# Redesigning an antibody against an AlpA family phage regulatory protein

The target is an AlpA family phage regulatory protein from Polymorphobacter glacialis: MNTAFDEGPRIYRAGQLYNVVGLKRNAIEQRMQQNDFPKPIILGPRSKGWLVHEVHSWLLERKAQRDATGQGHNPCPRPKARAG

The starting antibody Fv, numbered sequentially along each chain, is: VH: EVQLVESGAEVKKPGASVKVSCKASGYTFTLYFIHWVRQAPGQRLEWMGWITGGKGITKYSQKFQDRVTITRDTSASTAYMELSSLRSEDTAIYYCARLLPIIRLTGTFSVTLGLDYWGQGTLVTVSS VL: QSALTQPASVSGSPGQSITISCTGTSSNIGKYNSVSWFQQHPGKAPKLMLYDVSKRASGVSSRFSGSKSGNTASLTISGLQAEDEADYYCSSEAEGMAFVFGGGTKLTVL

Computed backbone of the complex, before any changes:
Amino acid sequence: MNTAFDEGPRIYRAGQLYNVVGLKRNAIEQRMQQNDFPKPIILGPRSKGWLVHEVHSWLLERKAQRDATGQGHNPCPRPKARAG
Amino acid sequence: EVQLVESGAEVKKPGASVKVSCKASGYTFTLYFIHWVRQAPGQRLEWMGWITGGKGITKYSQKFQDRVTITRDTSASTAYMELSSLRSEDTAIYYCARLLPIIRLTGTFSVTLGLDYWGQGTLVTVSS
Amino acid sequence: QSALTQPASVSGSPGQSITISCTGTSSNIGKYNSVSWFQQHPGKAPKLMLYDVSKRASGVSSRFSGSKSGNTASLTISGLQAEDEADYYCSSEAEGMAFVFGGGTKLTVL
């Protein structure tokens, strides 16, 4: 065990994941393609899940960014504005 | 095993700066926050700030925000704390400690403060 | 940010139970369940004992327990042993993901 916290790793399955992060399947897939969301673990031939601590770290980095700047951070995948 | 290894002791003159390193091993550096906490001789622990391992977002204590800069190098799995304009009151042991950011989904959204692994501490002595 | 309030010292005899209090405000301990306790022996880094008010860190004896009521968290150590003699610090989350420590309590085992 590499932490003082929860016993062993826990997994979100796709249905749980969407509710936890408030994103739909396509949005999550786009973010994974852009290395902006944790990749799943393969649990079997047609079975995958996401490590809870990786999803929580991702969510808390976004909260930290909002709280550090006073504004929410939303890196939109649409054409980016060139604001310098 | 999880380890946080800090750089060696430093002796500095007033007005100088010091930069302490904290090399992490045994875990995925980008998933954790690194906190910096200091302790003057015979005194209480003081939180200085944290940095997220992934994006490098920082939060500083109001007391130190004008003089402290916390950075990290993900390729080296290392966090750094730089304190400028040193005074004799800054003589202290400086610790890094890691935090696994875990969300509690009951009531108030909160983050655990379980700083589970600590560096060995770096003594910084500020004298004229 | 004000430190959390702890008694400066507490003492007990081997085998007794003792309780260390940690009092904050409605903006930290009263609001968040992110309360931790750390043990520090002289010359050593702090060691996490409890987190999330009452959860023991891995390898920590069941003699250590924690609770919270209102703005006050408590660490209870039962069956005191000589090695429990140390400084104890509480900590809490505060607004904006800031953090705060208590002033520390020296536990003496007589």

All structures and binding outcomes here are computed, and none has been measured.

## The target's N-terminus and the interface rim

Heavy-chain Tyr32 grazes target Asn2. What happens to affinity with phenylalanine in its place? Predicted affinity holds steady, so the starting design remains the baseline. The new ring rests against target Met1, and its missing hydroxyl seems to matter little in this pose.

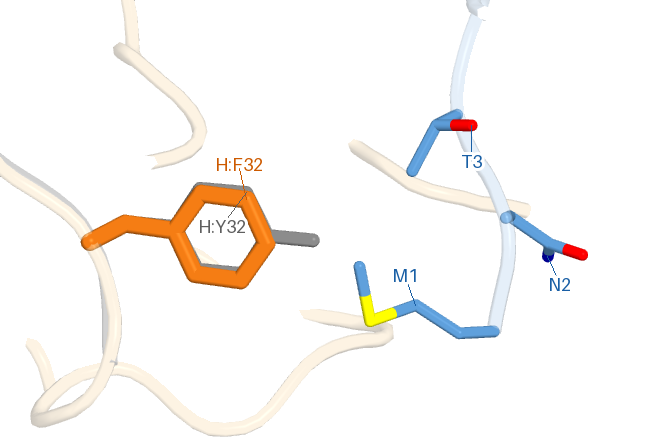
Phenylalanine (orange) replaces heavy-chain Tyr32 (gray) near target Met1, Asn2 and Thr3 (blue). In every panel, a dashed line is a polar contact in that particular model; some don't hold up in repeat predictions, and the text doesn't count them.

Heavy-chain Leu100, in CDR-H3, lies against target Thr3. Is a variant with valine there predicted to bind more strongly? Yes, it appears to, and it becomes the baseline. Valine touches both Thr3 and Phe5 of the target, so its compact, branched shape may suit this arrangement of the N-terminus.

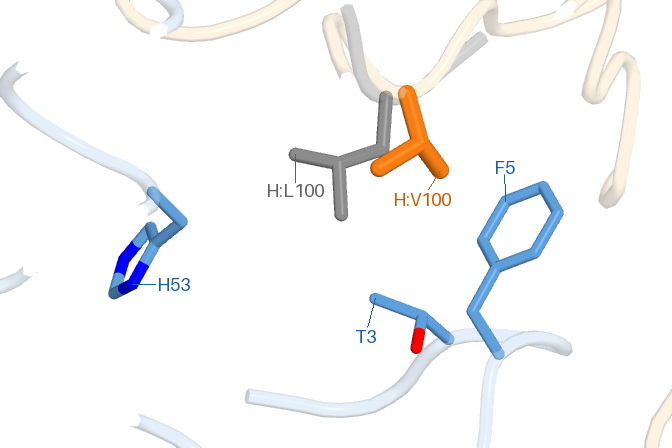
Valine replaces heavy-chain Leu100 near target Thr3, Phe5 and His53.

Next come proline in place of heavy-chain Ile102, which contacts target Phe5, and asparagine in place of light-chain Ser58, whose backbone hydrogen-bonds to target Ala4. Would skipping this variant mean missing a better binder? No, predicted binding is about the same, and the baseline stays. Proline trades Phe5 for a backbone hydrogen bond to target His56. Asparagine keeps the Ala4 bond, which involves only backbone atoms.

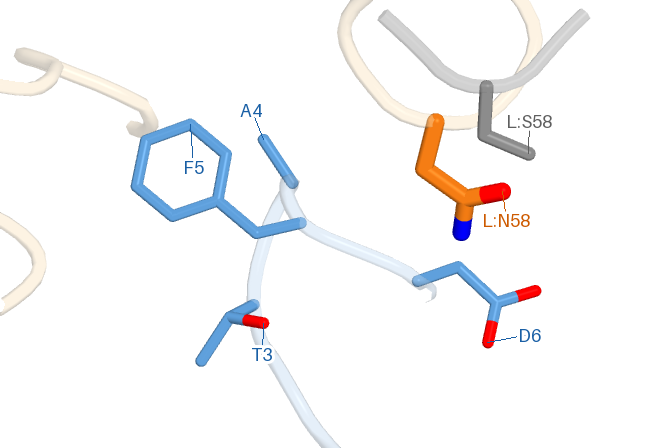
Asparagine replaces light-chain Ser58 near target Thr3, Ala4, Phe5 and Asp6.

Heavy-chain Tyr32 now brushes target Met1 and Thr3, while heavy-chain Thr58 just reaches target Ala68. True or false: leucine in place of Tyr32, with aspartate in place of Thr58, would outperform the baseline? False, the pair is predicted to underperform and is discarded. Leucine meets Met1 and aspartate finds no lasting partner. The antibody shifts, losing some packing against target Phe5, Leu60 and Ala64, which may explain the decline.

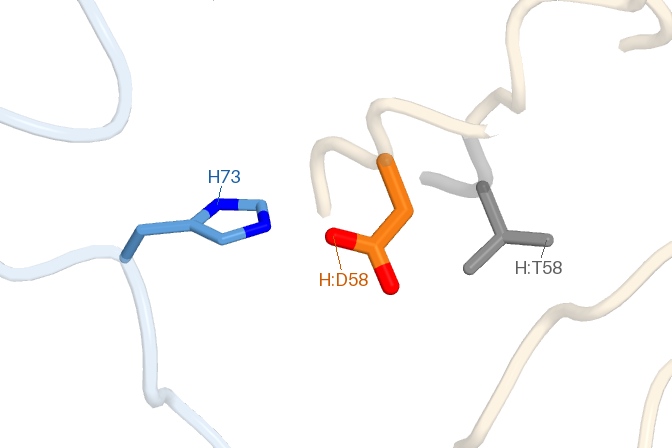
Aspartate replaces heavy-chain Thr58 near target His73.

## The helix face and its flanks

Heavy-chain Pro101 sits against Ser57 and Leu60 on a target helix. How does tyrosine in its place change binding? It boosts predicted binding and is carried forward. In a shifted pose, tyrosine keeps both contacts, adds target His53 and His56, and hydrogen-bonds to His53, as heavy-chain Tyr32 now does too. The broad ring probably covers helix surface that proline cannot reach.

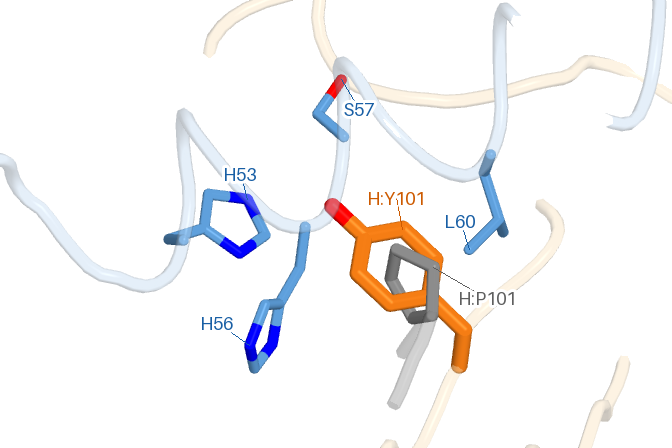
Tyrosine replaces heavy-chain Pro101 beside target His53, His56, Ser57 and Leu60.

Heavy-chain Thr106 has no consistent partner on the target. Is lysine in its place enhancing, neutral or detrimental? Neutral, by prediction, so threonine stays. Lysine also remains unengaged, apparently leaving its charge with nothing to contribute.

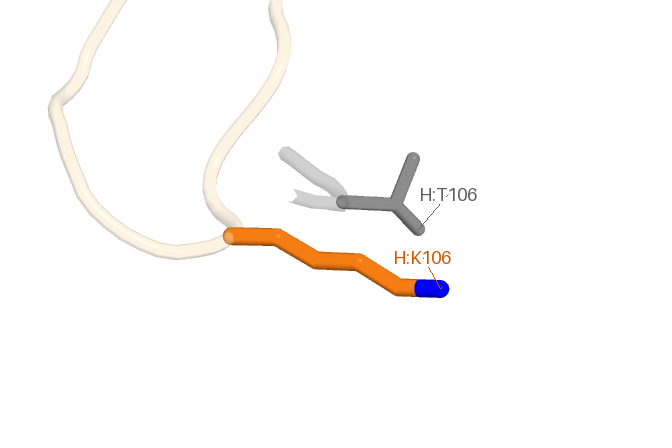
Lysine replaces heavy-chain Thr106, with no target residue close enough to draw.

Heavy-chain Val100 now only skims target Asn2 and Thr3, and light-chain Gly96 grazes target Asp67. What happens to affinity with leucine back in place of Val100 and alanine in place of Gly96? Computed affinity rises, giving a new baseline. Leucine brushes target Ala4, alanine settles against Asp67, and a shift lets the heavy-chain Gly54 backbone hydrogen-bond to target Glu61. Valine's earlier advantage may have depended on the earlier pose, but neither substitution can be credited alone.

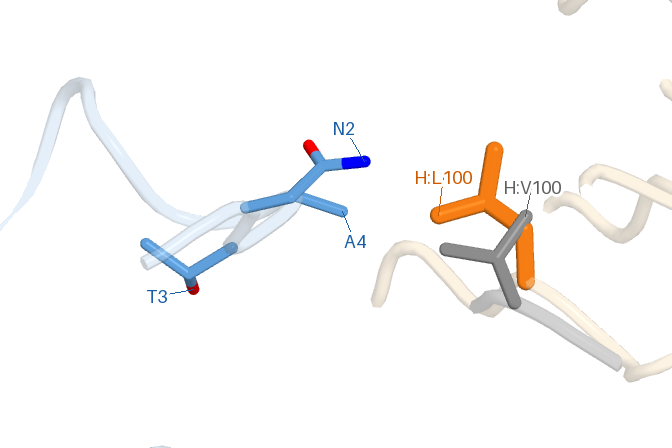
Leucine replaces heavy-chain Val100 near target Asn2, Thr3 and Ala4.

One variant combines three heavy-chain substitutions: arginine in place of Gly54, beside target Glu61; phenylalanine in place of Tyr101, on the helix; and proline in place of Leu105, against target Tyr12 and Val20. It also has threonine in place of light-chain Lys55, which lacks a stable contact. Is it predicted to bind more strongly? Yes, it appears to, and all four are kept.

The pose adjusts, and arginine forms salt bridges with target Asp36 and Glu61, plus a hydrogen bond to the target's Asn35 backbone. Phenylalanine preserves tyrosine's packing without its hydrogen bond, and proline retains Val20. Matching an acidic patch with a positive charge is a plausible reason for the gain, though arginine is never tested alone.

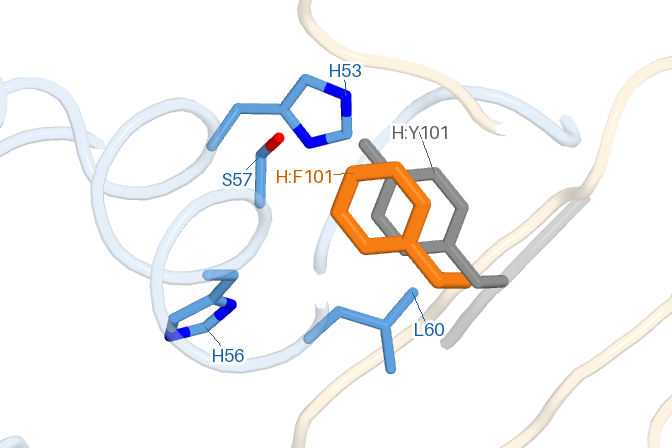
Phenylalanine replaces heavy-chain Tyr101 beside target His53, His56, Ser57 and Leu60.

Heavy-chain Phe109 makes glancing contact with target Leu59. Would passing over isoleucine here mean missing a better binder? No, modelled binding is much the same, and phenylalanine stays. Isoleucine loses the contact, which was probably too slight to matter.

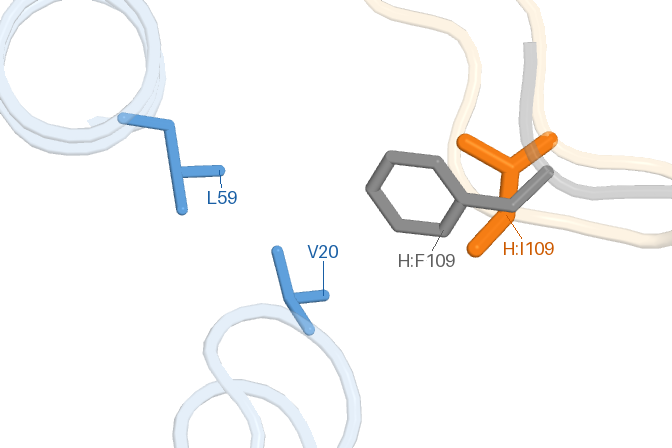
Isoleucine replaces heavy-chain Phe109 near target Val20 and Leu59.

## CDR-H2 and the acidic patch

Heavy-chain Lys55 forms a salt bridge with target Asp36 and rests against target Glu61, but also lies near the target's positive Arg62. True or false: leucine in its place would beat the baseline? False, the two are predicted to tie, so lysine stays. Leucine keeps the packing and a backbone hydrogen bond to Glu61. Losing the salt bridge may be offset by relief from repulsion by Arg62.

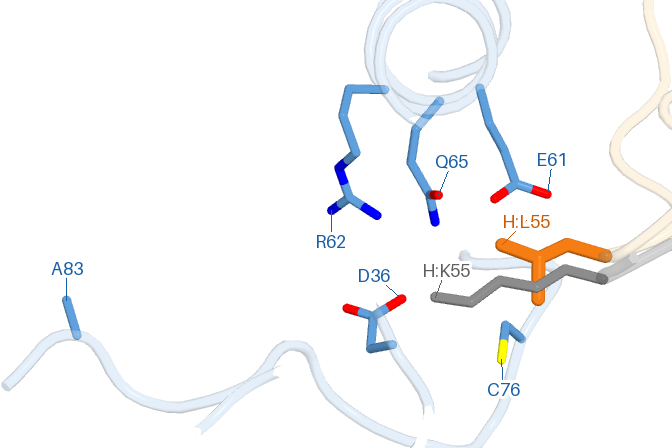
Leucine replaces heavy-chain Lys55 near target Asp36, Glu61 and Arg62.

Now take aspartate in place of that same Lys55, along with aspartate in place of heavy-chain Thr58 and valine in place of heavy-chain Leu99, which skim target Ala68 and Leu60 respectively. Add glycine in place of the unengaged light-chain Arg56. How does this change binding? It severely erodes predicted binding, and the baseline stands.

Heavy-chain Asp55 pairs with target Arg62 but sits near the negative Glu61, and the other new residues make no lasting contact. In the shifted pose, heavy-chain Arg54 loses its salt bridge to Glu61. Adding acid beside an acidic patch is a likely cause, though the other substitutions may share the blame.

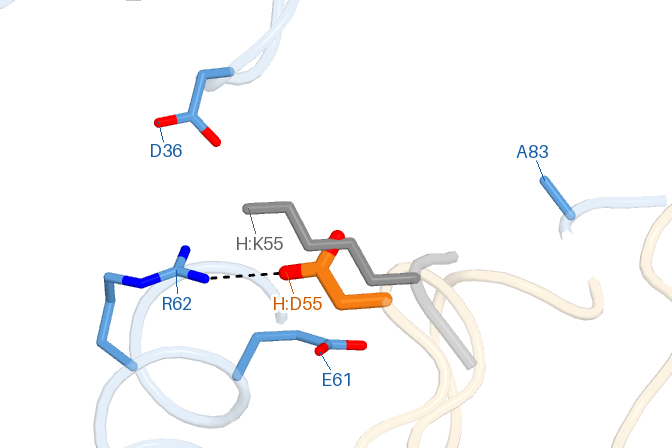
Aspartate replaces heavy-chain Lys55 near target Asp36, Glu61 and Arg62.

## CDR-H3 and the surrounding loops

Heavy-chain Arg104 has no regular contact with the target. Is asparagine in its place enhancing, neutral or detrimental? The predicted effect is neutral, and arginine stays. Asparagine finds no partner either, suggesting that this position contributes little.

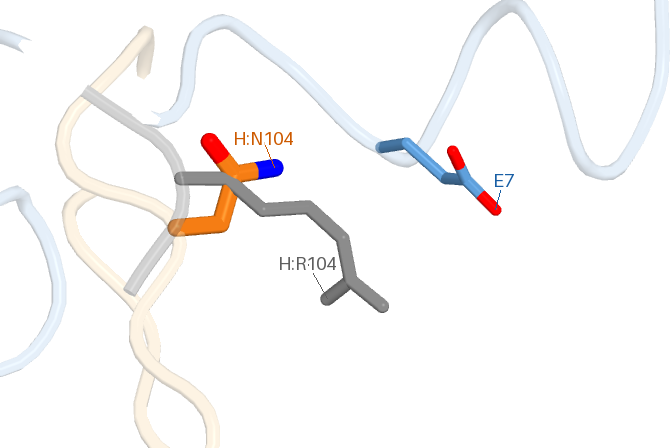
Asparagine replaces heavy-chain Arg104 near target Glu7.

Consider four heavy-chain substitutions together: proline in place of Lys55 at the acidic patch, serine in place of the unengaged Gly56, methionine in place of Phe101 on the helix, and lysine in place of Phe109 by target Leu59. What happens to affinity? Predicted affinity falls sharply, and none is kept. The complex cannot be modelled reliably, so contacts offer no explanation. Introducing proline while removing a flexible glycine could distort CDR-H2, but that is conjecture.

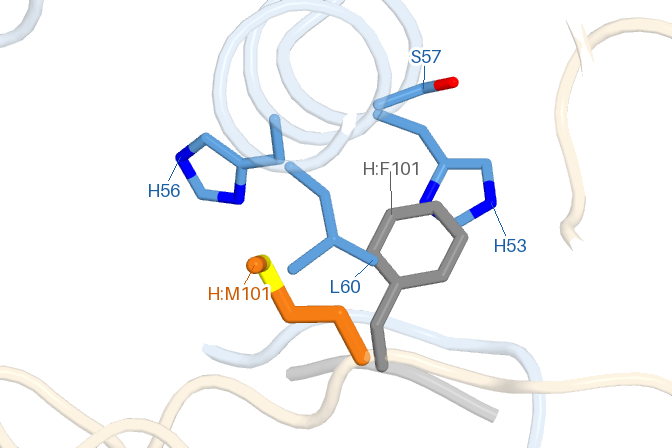
Methionine replaces heavy-chain Phe101 near target His53, His56, Ser57 and Leu60, with the variant laid onto the baseline's pose.

Another variant has methionine in place of heavy-chain Phe101 on the helix and glycine in place of heavy-chain Leu100, which rests on target Thr3. It adds leucine in place of heavy-chain Ile102 and threonine in place of light-chain Ser58, both currently without steady partners. Is it predicted to bind more strongly? No, it appears to bind more weakly, and is set aside.

Methionine keeps target His56 and Leu60 but gives up His53 and Ser57. Leucine meets target Phe5, while glycine and threonine only brush the N-terminal region. As the pose moves, heavy-chain Tyr32 also loses His53, and heavy-chain Lys55 loses its salt bridge. Reduced coverage of the helix may contribute to the decline.

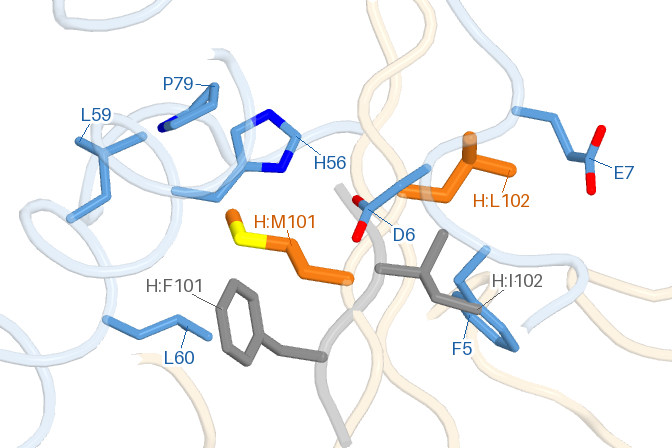
Methionine and leucine replace heavy-chain Phe101 and Ile102 near target Phe5, His56, Leu59 and Leu60.

Light-chain Ala96 nestles against target Asp67. Would ignoring a return to glycine mean missing a better binder? No, computed binding is comparable, and alanine stays. Glycine only grazes Asp67, so alanine's methyl group seems dispensable in this baseline.

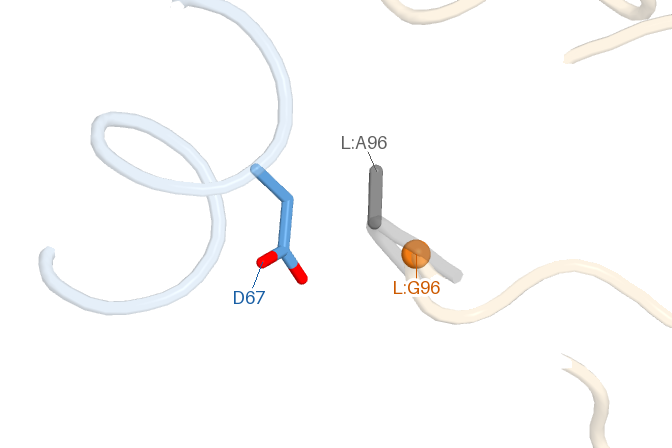
Glycine replaces light-chain Ala96 beside target Asp67.

## The whole interface

The best design, predicted to bind far better than the start, is: VH: EVQLVESGAEVKKPGASVKVSCKASGYTFTLYFIHWVRQAPGQRLEWMGWITGRKGITKYSQKFQDRVTITRDTSASTAYMELSSLRSEDTAIYYCARLLFIIRPTGTFSVTLGLDYWGQGTLVTVSS VL: QSALTQPASVSGSPGQSITISCTGTSSNIGKYNSVSWFQQHPGKAPKLMLYDVSTRASGVSSRFSGSKSGNTASLTISGLQAEDEADYYCSSEAEAMAFVFGGGTKLTVL

It carries heavy-chain Arg54, Phe101 and Pro105 with light-chain Thr55 and Ala96, and its interface is modelled with confidence.

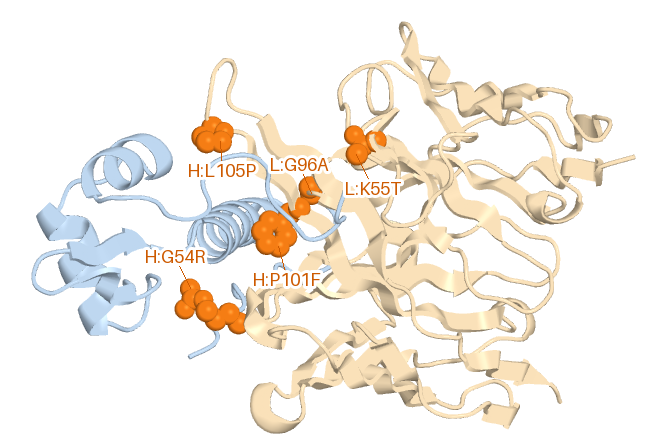
The final complex shows the target in pale blue, the binder in pale orange and side chains that differ from the start as orange spheres.

The predictions favor an aromatic ring at heavy-chain position 101, spanning target His53, His56, Ser57 and Leu60, with heavy-chain Tyr32 hydrogen-bonding to His53. Hydrophobic side chains, including heavy-chain Phe33 and Trp50 and light-chain Met97, cover the helix around target Leu60 and Ala64. At target Asp36 and Glu61, the favored design supplies positive charge through heavy-chain Arg54, while neighboring position 55 accepts lysine or leucine.

Heavy-chain position 100 suits valine or leucine depending on context, and positions 104, 106 and 109 tolerate the substitutions tried. On the evidence of combined substitutions only, the predictions favor avoiding aspartate at heavy-chain positions 55 and 58, proline at 55, and loss of the aromatic ring at 32 or 101.